User: Which surface of ribosomal RNA small subunit methyltransferase D from Bhargavaea does this minibinder cover?

The target sequence is MRIISGERRGLQLKSASGTGTRPTSDKVKESVFNMIGPYFDGGRVLDLFAGSGGLALEALSRGMDHAVLVEKDRRAQAAILENVAKCRYDDRVELIRADARQAVRRIITKGEPFDMVFLDPPYARDTYYKLAGELAGAGLIGNDGIIVCEHDRSVTLPDSFAEFRREKESVYGGTVISIYRHAAGEGETNG

The starting binder is GLEELVARVRSRIARRKNPRPFTRALLQEILRALDSPDPGEAIRRLSPEARLAFEWLARPGAR

Folding the sequences together gives this model.
Amino acid sequence: MRIISGERRGLQLKSASGTGTRPTSDKVKESVFNMIGPYFDGGRVLDLFAGSGGLALEALSRGMDHAVLVEKDRRAQAAILENVAKCRYDDRVELIRADARQAVRRIITKGEPFDMVFLDPPYARDTYYKLAGELAGAGLIGNDGIIVCEHDRSVTLPDSFAEFRREKESVYGGTVISIYRHAAGEGETNG
Amino acid sequence: GLEELVARVRSRIARRKNPRPFTRALLQEILRALDSPDPGEAIRRLSPEARLAFEWLARPGAR
Repeated sequence: MRIISGERRGLQLKSASGTGTRPTSDKVKESVFNMIGPYFDGGRVLDLFAGSGGLALEALSRGMDHAVLVEKDRRAQAAILENVAKCRYDDRVELIRADARQAVRRIITKGEPFDMVFLDPPYARDTYYKLAGELAGAGLIGNDGIIVCEHDRSVTLPDSFAEFRREKESVYGGTVISIYRHAAGEGETNG
Repeated sequence: GLEELVARVRSRIARRKNPRPFTRALLQEILRALDSPDPGEAIRRLSPEARLAFEWLARPGAR
């Protein structure tokens, strides 16, 4: 896995397991950022199932300011720290060493919103996608923010998470990327 | 047409807020192309990353 574009383009990232296992390919990652960016004007990123940190680190390389990475697995946490140091993003990354549900509770209590949220939970944990709705409903995703869900084709996601509606769904083999944006984001009416 | 695309891209660049240095350099490359005597030709000669940014900024839509 590598940083594809931006200020850290070409850097090689270590996998979470140390075996080279990558649930998100470089091709899928490139396609995601072509759909949501491809370059950004700062803002805060949340990756609730960070793995080795590949999506969040790519977002930083492409212009996001700060990333909060949530990961409960110790091997994945070690890979994140190594990759963050390699990218020289130590001062722009926060690692939350917890289960995603615990992390969301802490995030809501802290009350600092995000501009980009990634959800790529383990296949067997379909209920984790509800966390996107909890964040959105608590006001933790800015009105110009983006929710990116990576899911198996067998998983049916809702049409919306609070005020965020599915804008796009793209299929890559057995993997689907669903992108949600605030329903009134382009012609927003404040009512 | 080309005039509409140029106007749209200029407007969207003007609305960007505090881009980081990498992104700022791409936006400046795009602006130089738009300010060329032949913007159509200059746009075709953009670097790959600047072209990607330009294509995104040129998309039709509410913004």

Reply: It covers the target's helix end and loop from M35 to D41, plus nearby loops around E7 and G63. All structures and outcomes here are computed, not measured.

User: For predicted binding, is the binder's F22N variant an improvement or a regression?

Reply: A predicted regression. F22, in the binder's second helix, lies against the target's G6, E7 and Y39. The smaller, polar asparagine reaches only E7, and binder E49 also loses Y39.

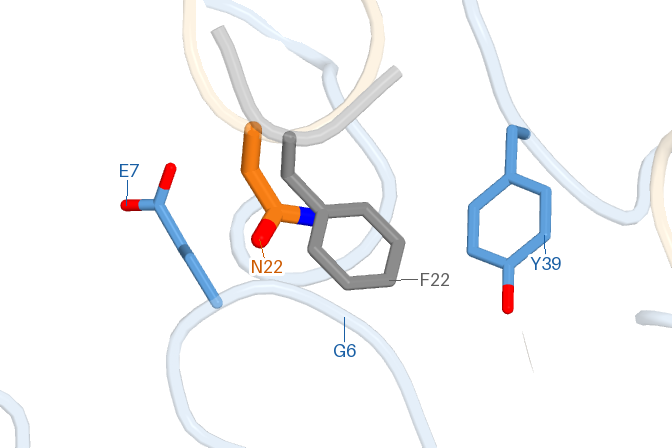
F22N near target G6, E7 and Y39, with old side chains gray, new ones orange and target residues blue. Each close-up shows one of several predicted models, with close polar atoms joined by dashes; the text goes by what most predictions agree on, which may be fewer bonds.

User: If we introduce F22M, should we expect improvement?

Reply: No, expect a steep decline. No reliable pose emerges, so contacts cannot explain it. Methionine is hydrophobic but may be a poor substitute for a flat ring.

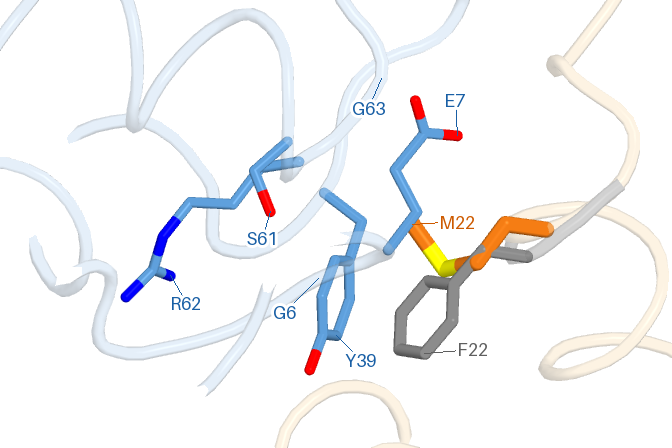
F22M near target G6, E7 and Y39.

User: Is predicted binding preserved in R16A/R20N?

Reply: No, it's reduced. These binder loop arginines form salt bridges, R16 with target D41 and R20 with E7 and D65. Both replacements merely graze the target and the pose shifts, but neither change can be blamed alone.

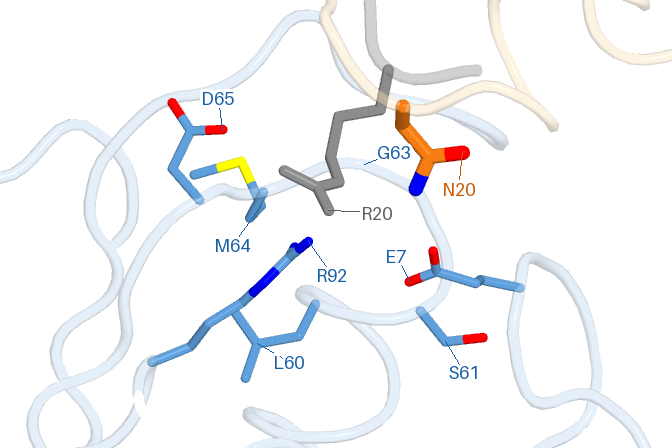
R20N near target E7, G63 and D65.

User: Would you keep L52R/W56F or drop it?

Reply: Drop it; predicted binding suffers. In the binder's fourth helix, arginine gives up L52's packing against target P38 and Y39. Phenylalanine loses W56's contact with target M35 and its hydrogen bond to the G37 backbone.

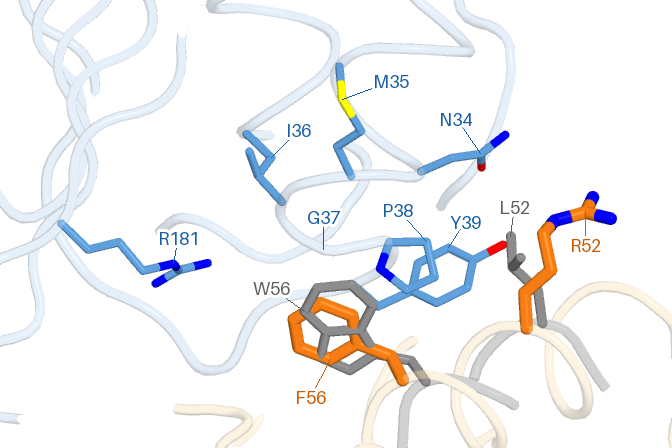
L52R/W56F near target M35, G37, P38 and Y39.

User: Is R20Q/F22R a stronger or weaker candidate?

Reply: Much weaker, the predictions suggest, with no dependable pose. Removing R20's charge and replacing F22's ring with a charged chain could both contribute.

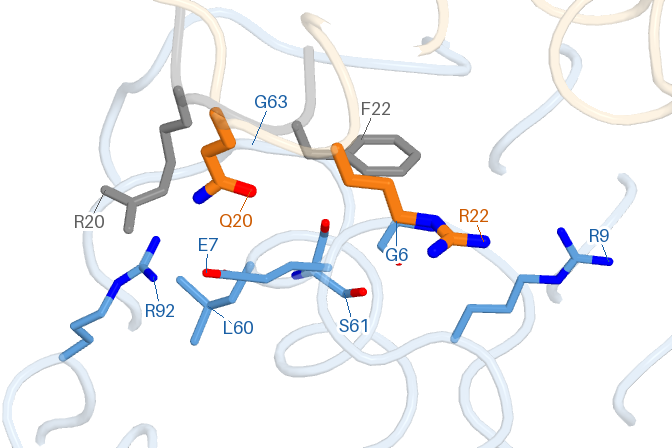
R20Q/F22R near target G6, E7 and G63.

User: Is L52Q/A53Y likely to gain or lose affinity?

Reply: A large gain is predicted, making this the running best. Q52 still contacts target P38, and its amide adds a hydrogen bond to N34. Y53 meets target Y39 as alanine does, but offers a broad ring. Either change may drive the gain, which comes despite binder R16 losing a hydrogen bond to Y39's backbone.

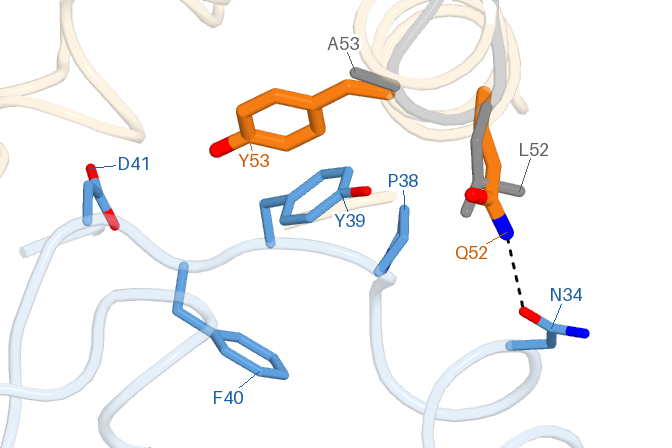
L52Q/A53Y near target N34, P38 and Y39.

User: Does E49T/W56F improve on the running best or regress?

Reply: It regresses sharply in the predictions. Threonine, in the fourth helix, keeps contact with target Y39 but loses E49's salt bridge to R9. Phenylalanine covers target G37 and P38 while missing M35 and I36.

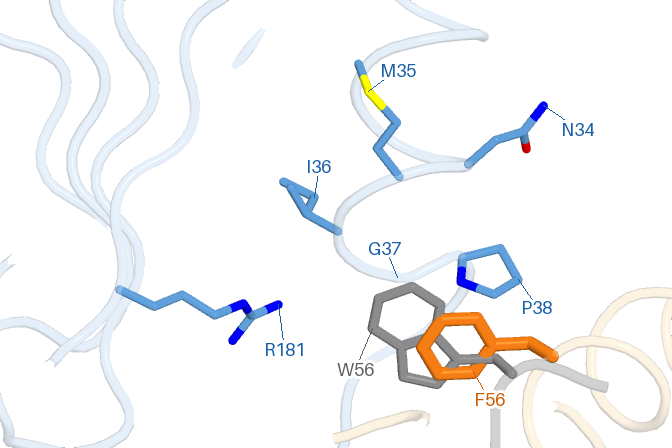
W56F near target M35, I36, G37 and P38.

User: Should we expect F22M/R63D to help?

Reply: No, expect a large decline. M22 trades target E7 for R62. At the binder's tail, aspartate loses R63's salt bridge to target D144 and packing against R181. Since F22M alone fares badly, the tail's share is unclear.

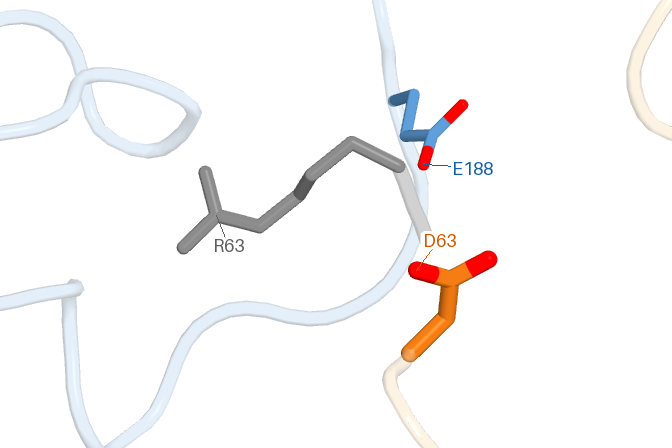
R63D near target E188, with the old binder overlaid on the new pose.

User: Does W56L preserve predicted binding?

Reply: No, it's greatly reduced. Tryptophan spans the target from M35 to P38, whereas leucine reaches only P38. This single change suggests the patch needs a broad side chain.

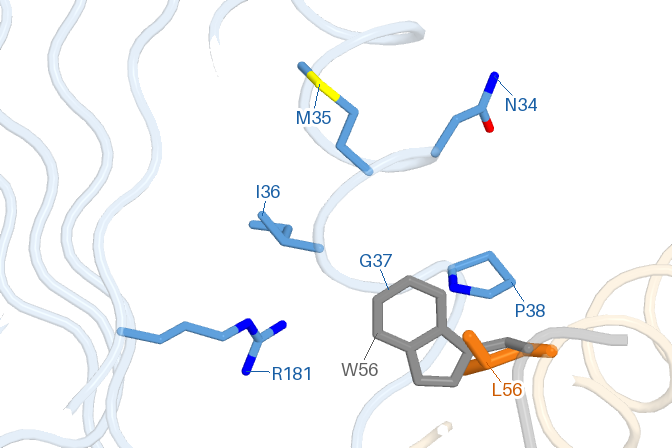
W56L near target M35 through P38.

User: Keep or drop W56Y/R63N?

Reply: Drop it; modelled binding weakens. Tyrosine misses target M35 and I36, and N63 only brushes D144. A new hydrogen bond from binder Y53 to the target's Y39 backbone apparently cannot compensate.

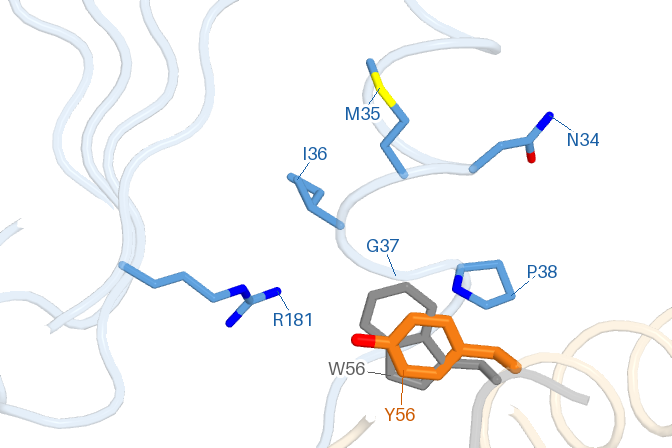
W56Y near target M35 through P38.

User: Would T23V make a stronger or weaker candidate?

Reply: Stronger, by prediction, and it becomes the running best. In the second helix, threonine hydrogen-bonds to the target's F40 backbone, while the similarly sized valine packs against Y39. Nonpolar contact with that ring seems worth more than the lost bond.

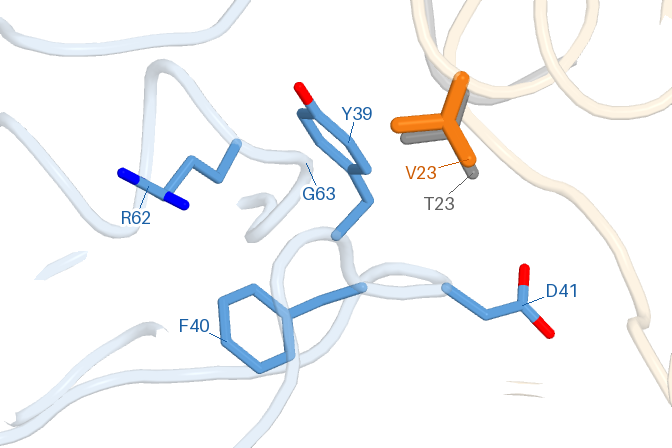
T23V near target Y39 and F40.

User: Assess whether F22L/W56F gains or loses affinity.

Reply: A loss is predicted. Leucine retains F22's target partners, G6, E7 and Y39, while F56 loses M35. That lost reach may matter, as may the missing ring at binder position 22.

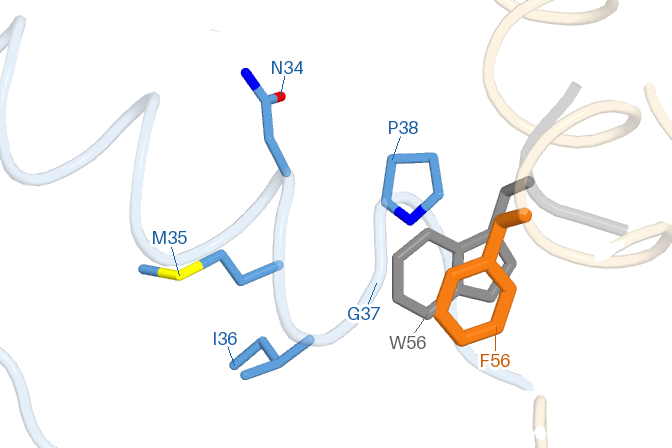
W56F near target M35 through P38.

User: Is R15Q an improvement or a regression?

Reply: Neither; it is predicted to perform on par. In the binder's first helix, arginine only skims target D41 and N190, and glutamine skims G191, so little seems at stake. The running best keeps R15.

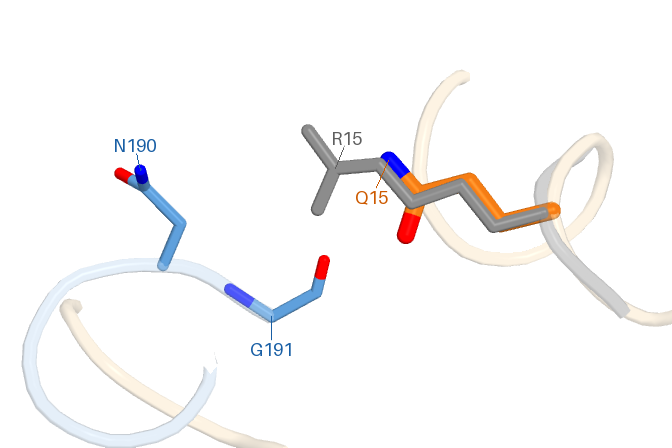
R15Q near target N190 and G191.

User: Should R8K/R63T improve the binder?

Reply: No, expect no meaningful change, so it is not carried forward. Binder position 8 has no lasting target contact with either residue. Threonine loses R63's packing and backbone hydrogen bond with target R181, but also removes a pairing of like charges, which may offset that.

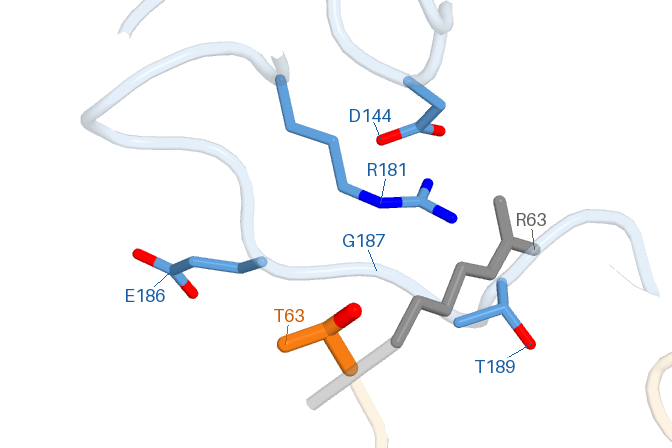
R63T near target D144 and R181.

User: Is predicted binding preserved in R20Q/A62K?

Reply: Yes, essentially, and the running best stands. Glutamine replaces R20's salt bridges to target E7 and D65 with hydrogen bonds to D65 and R92, removing the like charge beside R92. In the binder's tail, K62 reaches target E186, which alanine does not. These effects may balance.

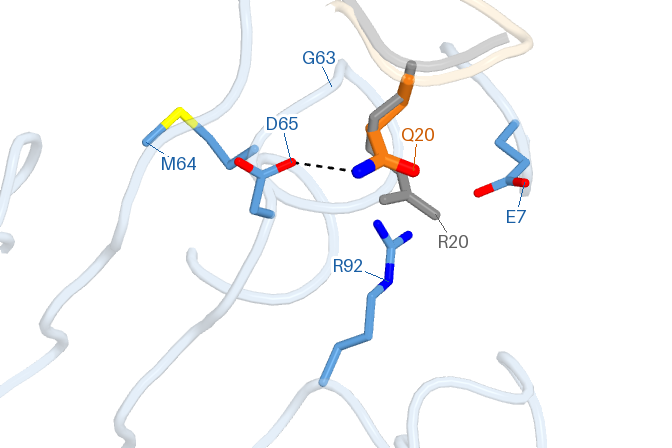
R20Q near target E7, D65 and R92.

User: Would you keep P19R/F22K?

Reply: Drop it; predicted binding suffers badly. Loop residue P19 hardly meets the target, and arginine adds a salt bridge to D65. However, K22 loses target Y39, and binder E49 loses its bridge to R9. Losing the ring is a plausible cause, though not isolated here.

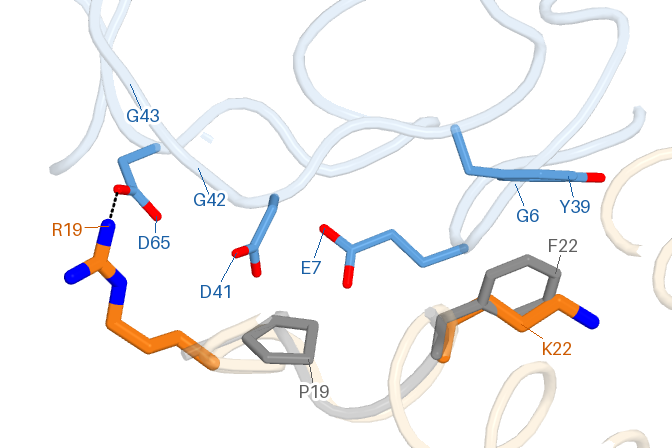
P19R/F22K near target E7, Y39 and D65.

User: Is P19Y/F22N stronger or weaker?

Reply: Far weaker, in the predictions. Y19 rests against target D41, but binder N18 loses its backbone hydrogen bond there, and N22 again reaches only E7.

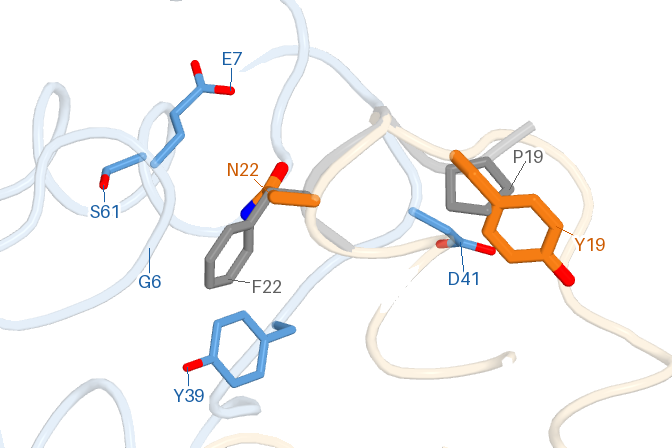
P19Y/F22N near target E7, Y39 and D41.

User: Is P19Y/A62Y likely to gain or lose affinity?

Reply: It is predicted to lose affinity. Y19 again meets target D41, Y62 finds no stable partner, and binder R20 loses its bridge to target D65. Proline's rigidity may help shape this loop, though the paired changes leave that uncertain.

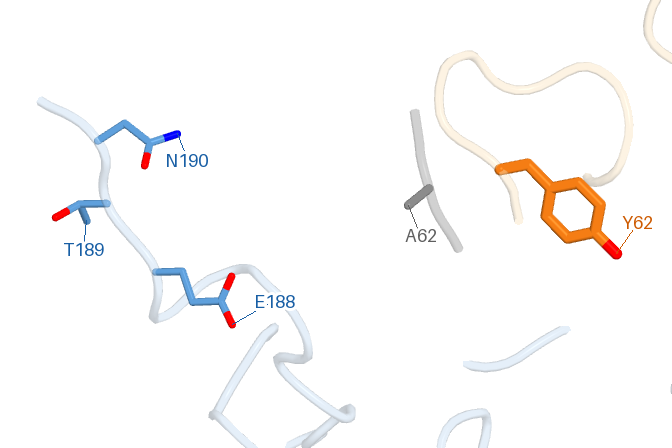
A62Y near target E188, T189 and N190.

User: Which design is best overall?

Reply: T23V/L52Q/A53Y, which has a confidently modelled interface and is predicted to bind far better than the start.

Its sequence is GLEELVARVRSRIARRKNPRPFVRALLQEILRALDSPDPGEAIRRLSPEARQYFEWLARPGAR

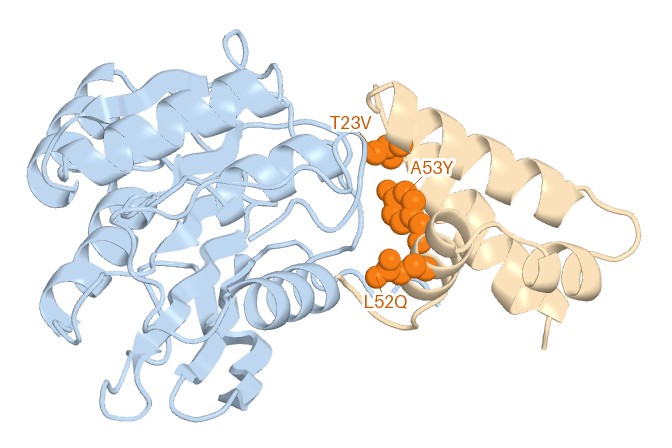
The final complex, with the target pale blue, the binder pale orange and changed side chains as orange spheres.

User: What does this target want from a binder?

Reply: The predictions favor nonpolar packing around the target's Y39, supplied by binder F22, V23, L26 and Y53. They favor phenylalanine at 22, also covering target G6 and E7, and tryptophan at 56, spanning M35 to P38. Every variant replacing either fares worse, though only F22N, F22M and W56L test this singly.

Around that core, the favored design has glutamine at 52 bonding to target N34, glutamate at 49 pairing with R9, and a loop whose backbone bonds to D41. Binder position 20 appears to accept arginine or glutamine facing target D65, while 8, 15 and 63 tolerate the substitutions in the on-par variants. The predictions argue against shrinking W56, putting polar or flexible chains in place of F22, removing both R16 and R20, or replacing P19 without further evidence.